# A nanobody against the ribosomal silencing factor RsfS

## The starting design and its site

The starting design was a nanobody directed at ribosomal silencing factor RsfS from Clostridia. Every structure and change in binding described here was inferred by computation, and none was measured.

Target sequence: MNAQETARYICEALLERKGKEIDVLHVEHLTSLTEYFVICTATSTTQVKALADSVEYHLKYDHDITPHHIEGFESSTWILLDYGSVLVHVFVPEARKFYNLENLWKDGTPISLKELGVQDEEVQ

Starting nanobody: QVQLVESGGGSVQAGGSLRLSCAASGYLSDSYIVGWFRQAPGKEREGVAALRVADGSTYYADSVKGRFTVSLDNAKNTVYLQMNSLKPEDTALYYCAALDLLELGSGGGDIFQYWGQGTQVTVSA

Residues are numbered sequentially along each chain, without an antibody numbering scheme.

The nanobody lay across a surface of helices and strands. Its Ile33 in CDR1 and Ala50, Arg52 and Tyr59 in CDR2 surrounded target Phe98. From CDR3, Leu99, Leu101, Leu102, Leu104 and Ile111 covered a hydrophobic patch formed by target Trp78, Leu80, Leu101, Leu104 and Trp105. At the edges, binder Phe37 and Phe112 met target Phe73, and binder Lys65 formed a salt bridge with target Glu94.

Each step mutated the working design, the best one up to that point, and was compared with it.

## The hydrophobic patch and its margins

Step 1 introduced L104N, and computed binding went down. The binder's Leu104 in CDR3 had rested against target Trp78, Leu80 and Leu101, whereas asparagine only grazed target Leu33. A polar amide was probably a poor substitute among these nonpolar side chains, and leucine stayed.

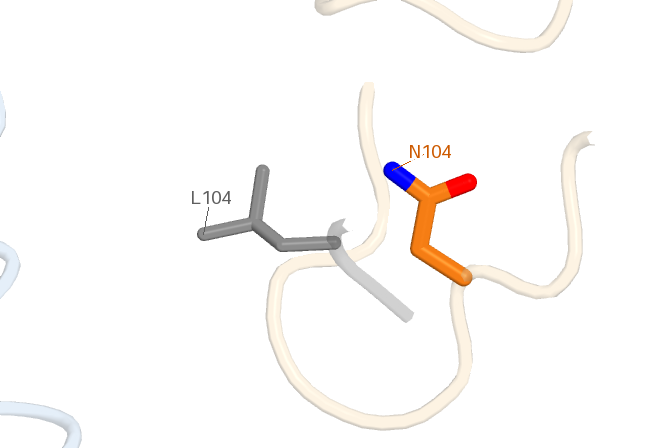
L104N, with the old binder laid onto the new pose and no target residue near enough to draw; close-ups show old side chains in gray, new ones in orange and target residues in blue. Only one of the repeated predictions is pictured each time, with dashes for its possible hydrogen bonds; only those that persist from model to model count as bonds in the text.

With S57N/L102V/G109D in step 2, computed binding fell. Binder Leu102 had reached both target Leu104 and Trp105, but the shorter valine reached only Trp105. The binder's Asn57 remained marginal to target Phe98, and its Asp109 brought a negative charge near target Glu71. Either lost packing or repulsion could have contributed, and none of the three mutations was kept.

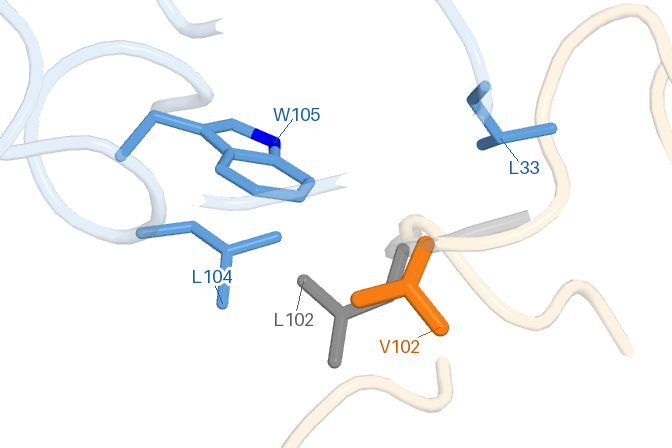
L102V beside target Leu33, Leu104 and Trp105.

Step 3, L101I/G105M/G109S, sent computed binding sharply down. The variant could not be placed on the target with confidence. Binder Leu101 had packed against target Leu101 and Leu104, while binder Gly105 lay just off target His69, Glu71, Leu80 and Asp82. Methionine may have crowded that space, but the three CDR3 mutations could not be judged separately, and all were dropped.

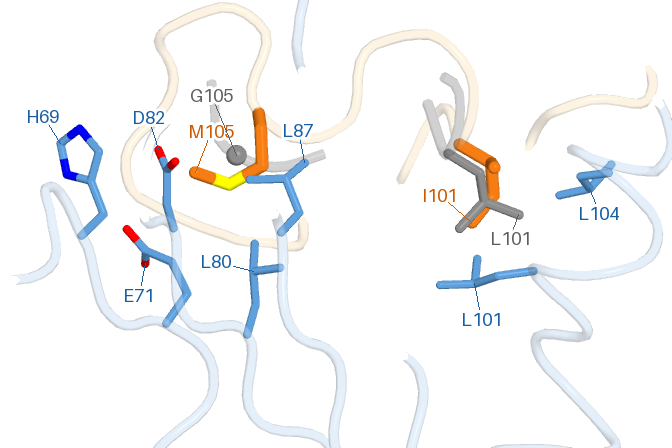
G105M and L101I with target His69, Glu71, Leu80, Asp82, Leu87, Leu101 and Leu104.

Step 4 tested R52T in CDR2, which lowered computed binding. Arginine had both lain against target Phe98 and hydrogen-bonded to its backbone. Threonine, apparently too short for either role, scarcely reached that residue, so arginine was retained.

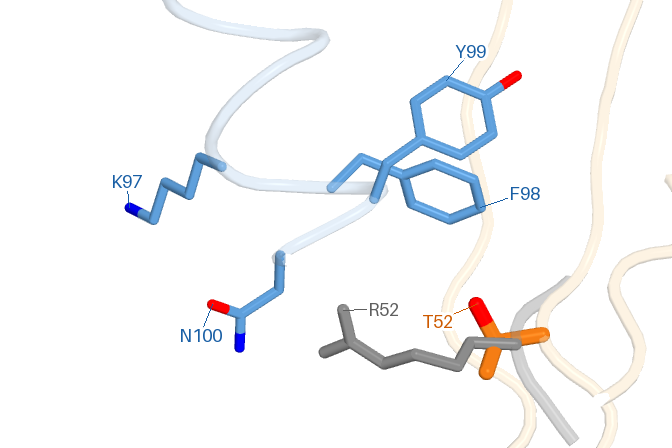
R52T near target Lys97, Phe98, Tyr99 and Asn100.

L51K/G108E/I111V followed in step 5, and computed binding declined. Binder Ile111 had packed on target Glu71, Gly72 and Trp78 and made a backbone hydrogen bond to Glu71. Valine lost that bond and the Gly72 contact. Binder Glu108 added an acid near target Glu71, while position 51 stayed peripheral. The cost could not be assigned to one mutation, and the starting sequence remained the working design.

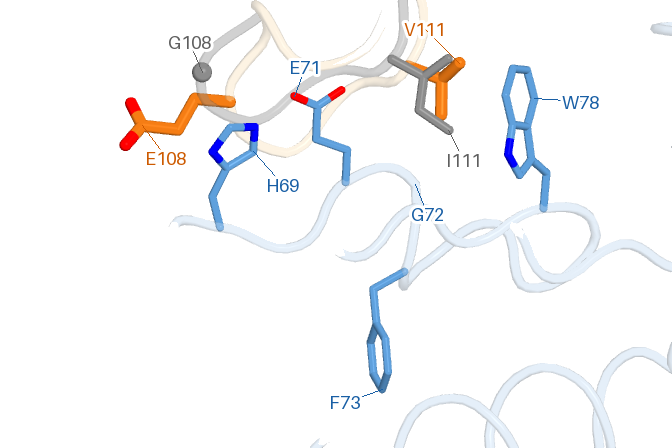
I111V and G108E with target His69, Glu71, Gly72, Phe73 and Trp78.

## Around target Tyr99 and Leu104

Step 6 combined Y59F/L101R/F112Y, and computed binding went up. Binder Arg101 preserved the packing on target Leu101 and Leu104 and added a hydrogen bond to the backbone of target Tyr99. Arginine can do both because its polar tip sits on a long hydrocarbon stem. Binder Tyr112 kept the contact with target Phe73 and also hydrogen-bonded to Tyr99.

In CDR2, Phe59 still met target Glu94 and Phe98, though no longer Ala95, and Arg52 gained a bond to the backbone of target Lys97. Adding hydrogen bonds while keeping most of the packing plausibly explained the gain, although no single mutation could be credited. All three entered the working design.

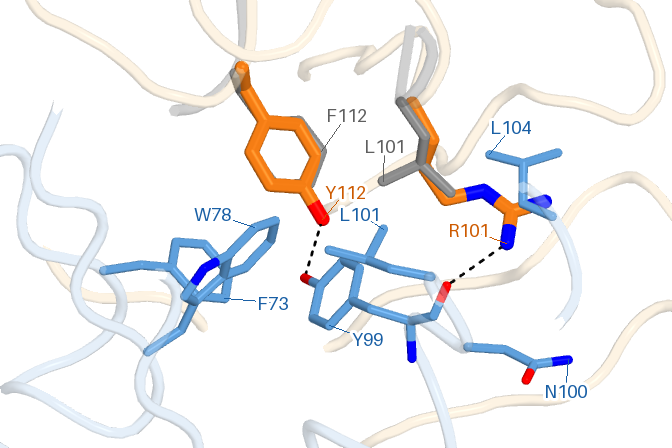
L101R and F112Y among target Phe73, Trp78, Tyr99, Asn100, Leu101 and Leu104.

Computed binding rose with L102Q in step 7. Glutamine at this CDR3 position stayed against target Leu104 but gave up leucine's contact with target Trp105. The contacts did not explain the improvement, though a long side chain with a polar end may suit the rim of the patch. Gln102 was carried forward.

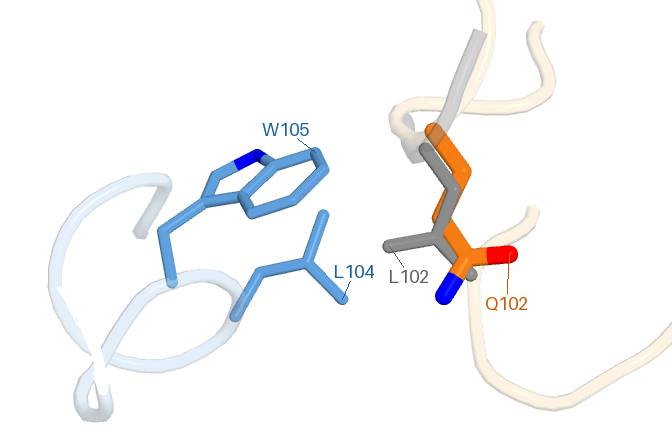
L102Q next to target Leu104 and Trp105.

In step 8, Y112H drove computed binding far down. The binder's tyrosine had by now packed against target Phe73 and Tyr99 while hydrogen-bonding to the latter. With histidine, no reliable arrangement of the complex emerged. Its smaller, more polar ring may have been unable to fill the same space, and Tyr112 stayed.

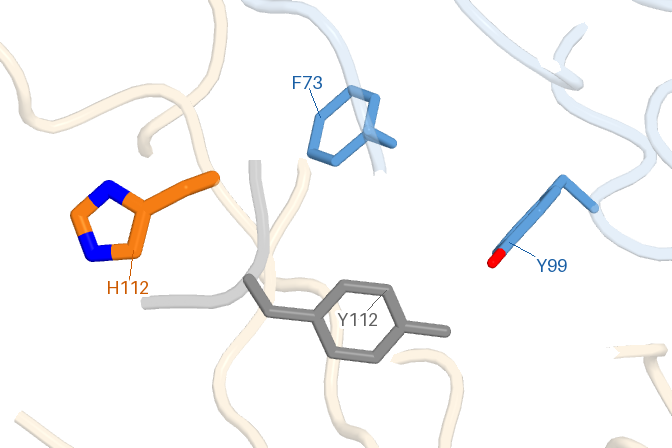
Y112H with target Phe73 and Tyr99.

Step 9 made F59Y/R101L/Q102N, two of them returns to starting residues, and computed binding decreased. Binder Tyr59 had the same partners as phenylalanine had in the working design. Binder Leu101, however, lost the bond to target Tyr99 and the packing on target Leu101. Asn102, one carbon shorter than glutamine, left target Leu104 and only brushed Leu33. The CDR3 losses seemed the likelier cause, and the set was discarded.

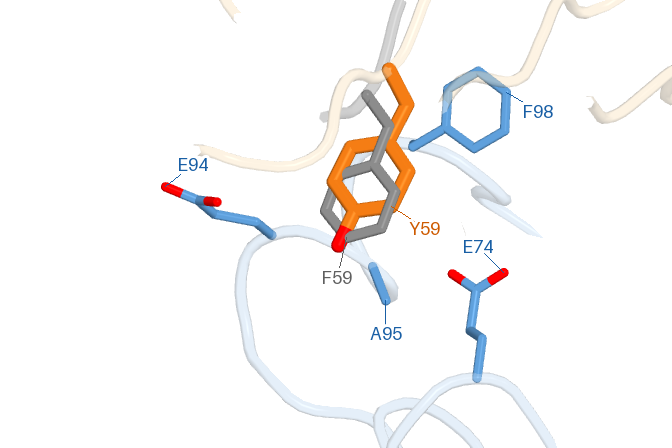
F59Y alongside target Glu74, Glu94, Ala95 and Phe98.

Y112R, in step 10, produced a steep fall in computed binding. The model offered no dependable pose from which to read new contacts. Arginine has length and hydrogen-bond donors, but lacks the ring that had met target Phe73 and Tyr99. Since phenylalanine had been accommodated and histidine had not, the site appeared to favor a six-membered aromatic ring. Tyrosine was kept.

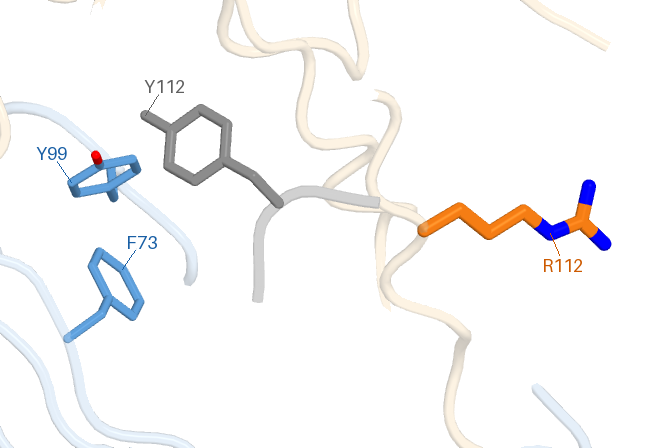
Y112R laid onto the earlier design's pose, with target Phe73 and Tyr99.

Step 11 tried R101Y, and computed binding dropped greatly. Tyrosine held on to target Leu104 but lost both target Leu101 and the backbone bond to target Tyr99. Nearby, binder Leu99 came away from target Tyr99, and binder Gln102 from target Leu104. A rigid ring probably could not follow arginine's path and disturbed its neighbors, so Arg101 remained.

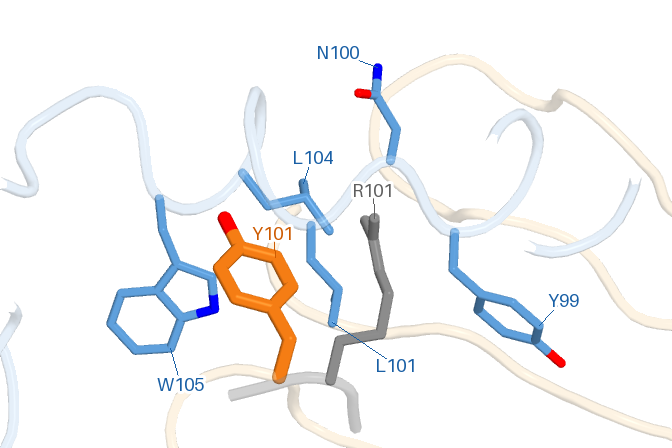
R101Y with target Tyr99, Asn100, Leu101, Leu104 and Trp105.

## CDR3 along the target's strands

Step 12, D110E, left computed binding essentially level. The binder's aspartate had hardly touched target Glu71, and the longer glutamate brought the two negative charges close. Binder Phe37 gained packing on target Phe73, while binder Leu104 lost it on target Leu80. These changes may have offset one another, and the mutation was not adopted.

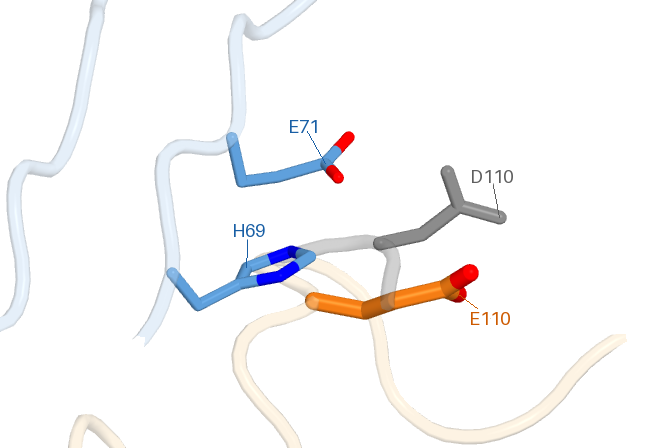
D110E near target His69 and Glu71.

After S106R in step 13, computed binding went up. Serine had only skimmed target Leu33, a loop residue, whereas arginine packed against it. Binder Gly107 gained a backbone hydrogen bond to target Glu71, and Ser31 in CDR1 met target Leu104. In exchange, binder Gln102 left target Leu104 and binder Leu104 left target Leu80.

The loop seemed to have settled differently, and a positive charge may also have suited the acidic surroundings, although no salt bridge appeared. Arg106 joined the working design.

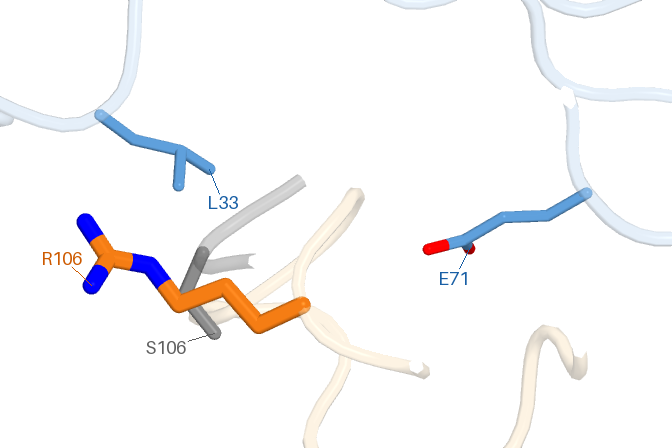
S106R with target Leu33 and Glu71.

Step 14 changed the same position with R106V, and computed binding went down by a wide margin. Valine still packed on target Leu33, so that contact alone was unlikely to account for arginine's advantage. The bond from binder Gly107 to target Glu71 disappeared. Binder Phe37 and Tyr112 gained packing on target Phe73, and binder Glu44 moved away from the like charge of target Glu74, but these changes did not compensate. Arginine, which stayed, may have mattered for its charge or its effect on loop shape.

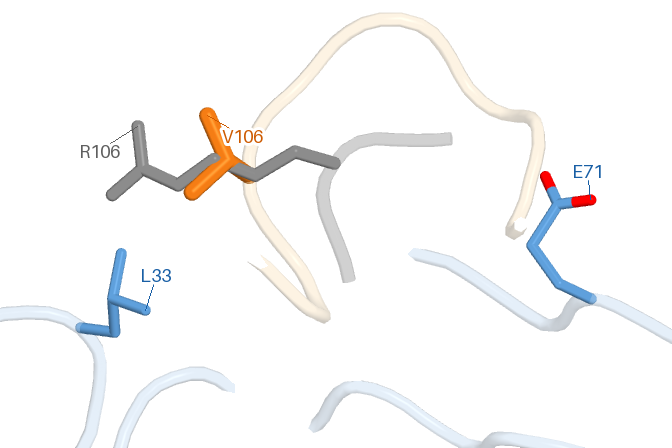
R106V beside target Leu33 and Glu71.

A large decrease in computed binding followed G109F in step 15. The binder's glycine had lain lightly along target Ile70, Glu71 and Gly72. Phenylalanine packed on Gly72, but over in CDR2, Phe59 lost target Glu94. The ring may have shifted the binder or constrained a turn that relied on glycine's flexibility. The mutation was set aside.

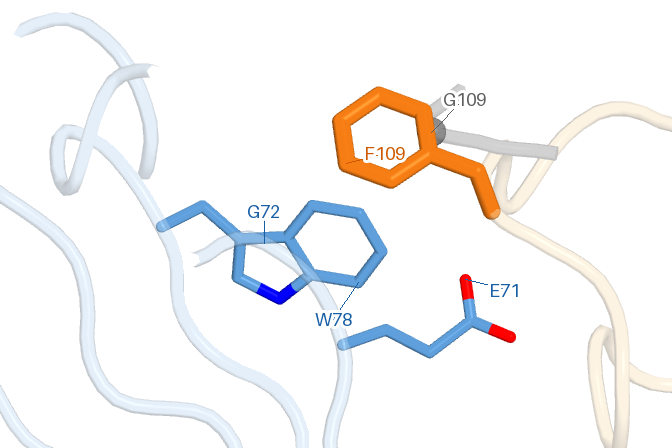
G109F, with the old binder laid onto the new pose, near target Glu71, Gly72 and Trp78.

Step 16 introduced G105L, which cut computed binding severely. In the working design, the backbone of binder Gly105 hydrogen-bonded to target His69. Leucine lost this bond and made only glancing contact with target Leu33 and Leu87. Binder Ser31 also left target Leu104, binder Leu104 left target His89, and the Gly107 bond to target Glu71 broke. The added bulk probably pushed the loop off the strands, and glycine was retained.

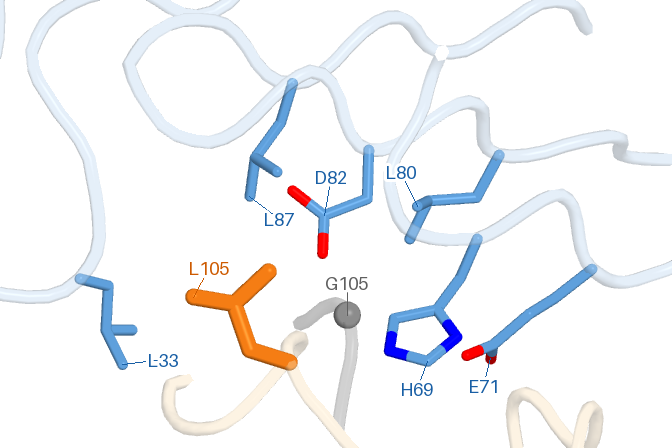
G105L among target Leu33, His69, Glu71, Leu80, Asp82 and Leu87.

With G105V in step 17, computed binding also fell, though less steeply. Valine packed against target Leu80, Asp82 and Leu87, while binder Gln102 gained contact with target Leu104 and binder Ile111 with target Leu80. Yet the His69 bond was again missing, as were the contacts of binder Ser31 with target Leu104 and binder Leu104 with target His89. Close backbone approach seemed to be worth more than extra packing, and Gly105 stayed.

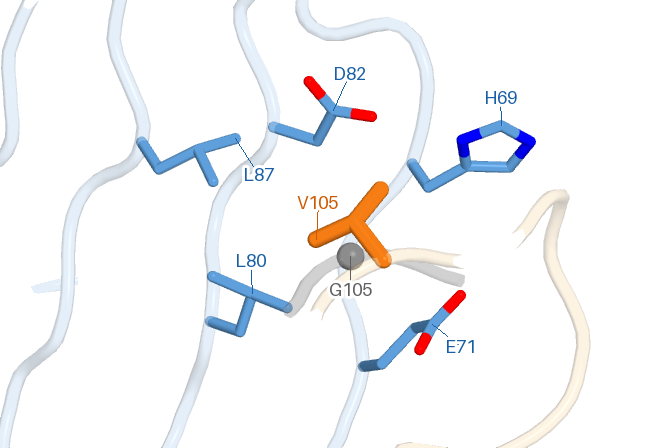
G105V with target His69, Glu71, Leu80, Asp82 and Leu87.

Step 18 made L99V, and computed binding plunged. Leucine at this CDR3 position had spanned target Trp78 and Tyr99, linking the strand and helix sides of the site. The valine variant yielded no trustworthy pose. Being shorter and branched next to the backbone, valine may have failed to reach both rings, and it was not kept.

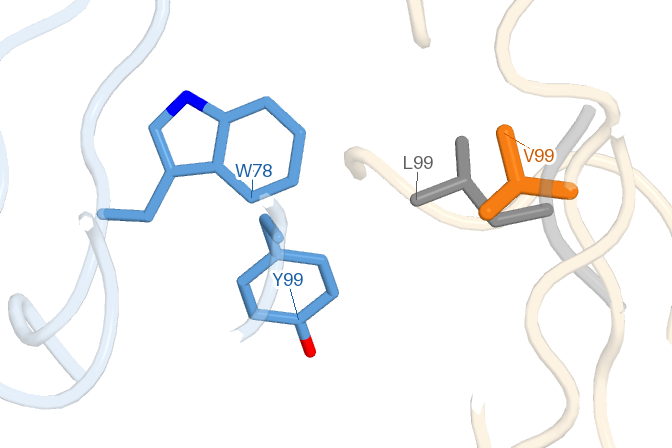
L99V laid onto the earlier design's pose, with target Trp78 and Tyr99.

## The assembled interface

The best design overall was the one reached in step 13, carrying Y59F/L101R/L102Q/S106R/F112Y. Its computed binding was far above that of the starting design, and its interface was predicted with confidence.

Final nanobody: QVQLVESGGGSVQAGGSLRLSCAASGYLSDSYIVGWFRQAPGKEREGVAALRVADGSTFYADSVKGRFTVSLDNAKNTVYLQMNSLKPEDTALYYCAALDRQELGRGGGDIYQYWGQGTQVTVSA

In this model, binder Gln102 rested on target Trp105, to which Arg101 also made a backbone hydrogen bond. Binder Leu104 sat among target Phe37, Trp78, His89 and Leu101, and Tyr112 engaged target Tyr99 rather than Phe73.

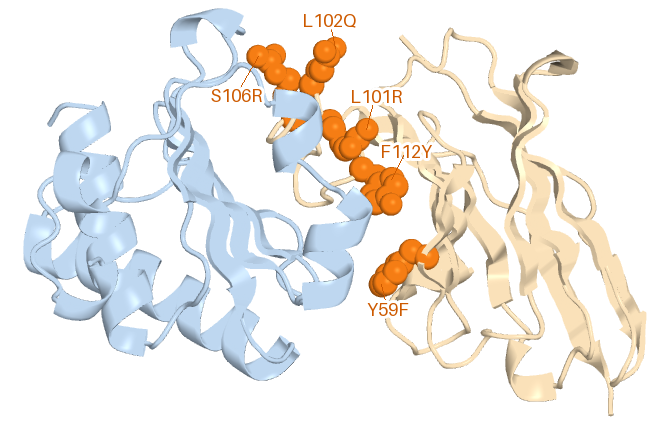
The whole final complex, with the target in pale blue, the binder in pale orange and side chains that differ from the start as orange spheres.

## What RsfS wants from a binder

The predictions favored a hydrophobic center supported by hydrogen bonds. Around target Trp78, that meant leucines at binder positions 99 and 104, with isoleucine at 111 supported less directly. Around target Phe98 and Tyr99, they favored arginines at binder positions 52 and 101, which both packed and bonded to the target's backbone, and tyrosine at 112. At the rim, glutamine at 102 and arginine at 106 each raised computed binding, whereas Phe59 was never tested alone.

Along target His69 to Gly72, the models preferred glycine at binder positions 105 and 109, probably because it let the loop lie close. They disfavored added bulk there, shorter side chains at 52, 99 or 104, tyrosine at 101, valine at 106, and histidine or arginine at 112. Placing an acid nearer target Glu71 never brought a predicted gain, and neither did new packing at position 105 that came at the expense of a backbone hydrogen bond.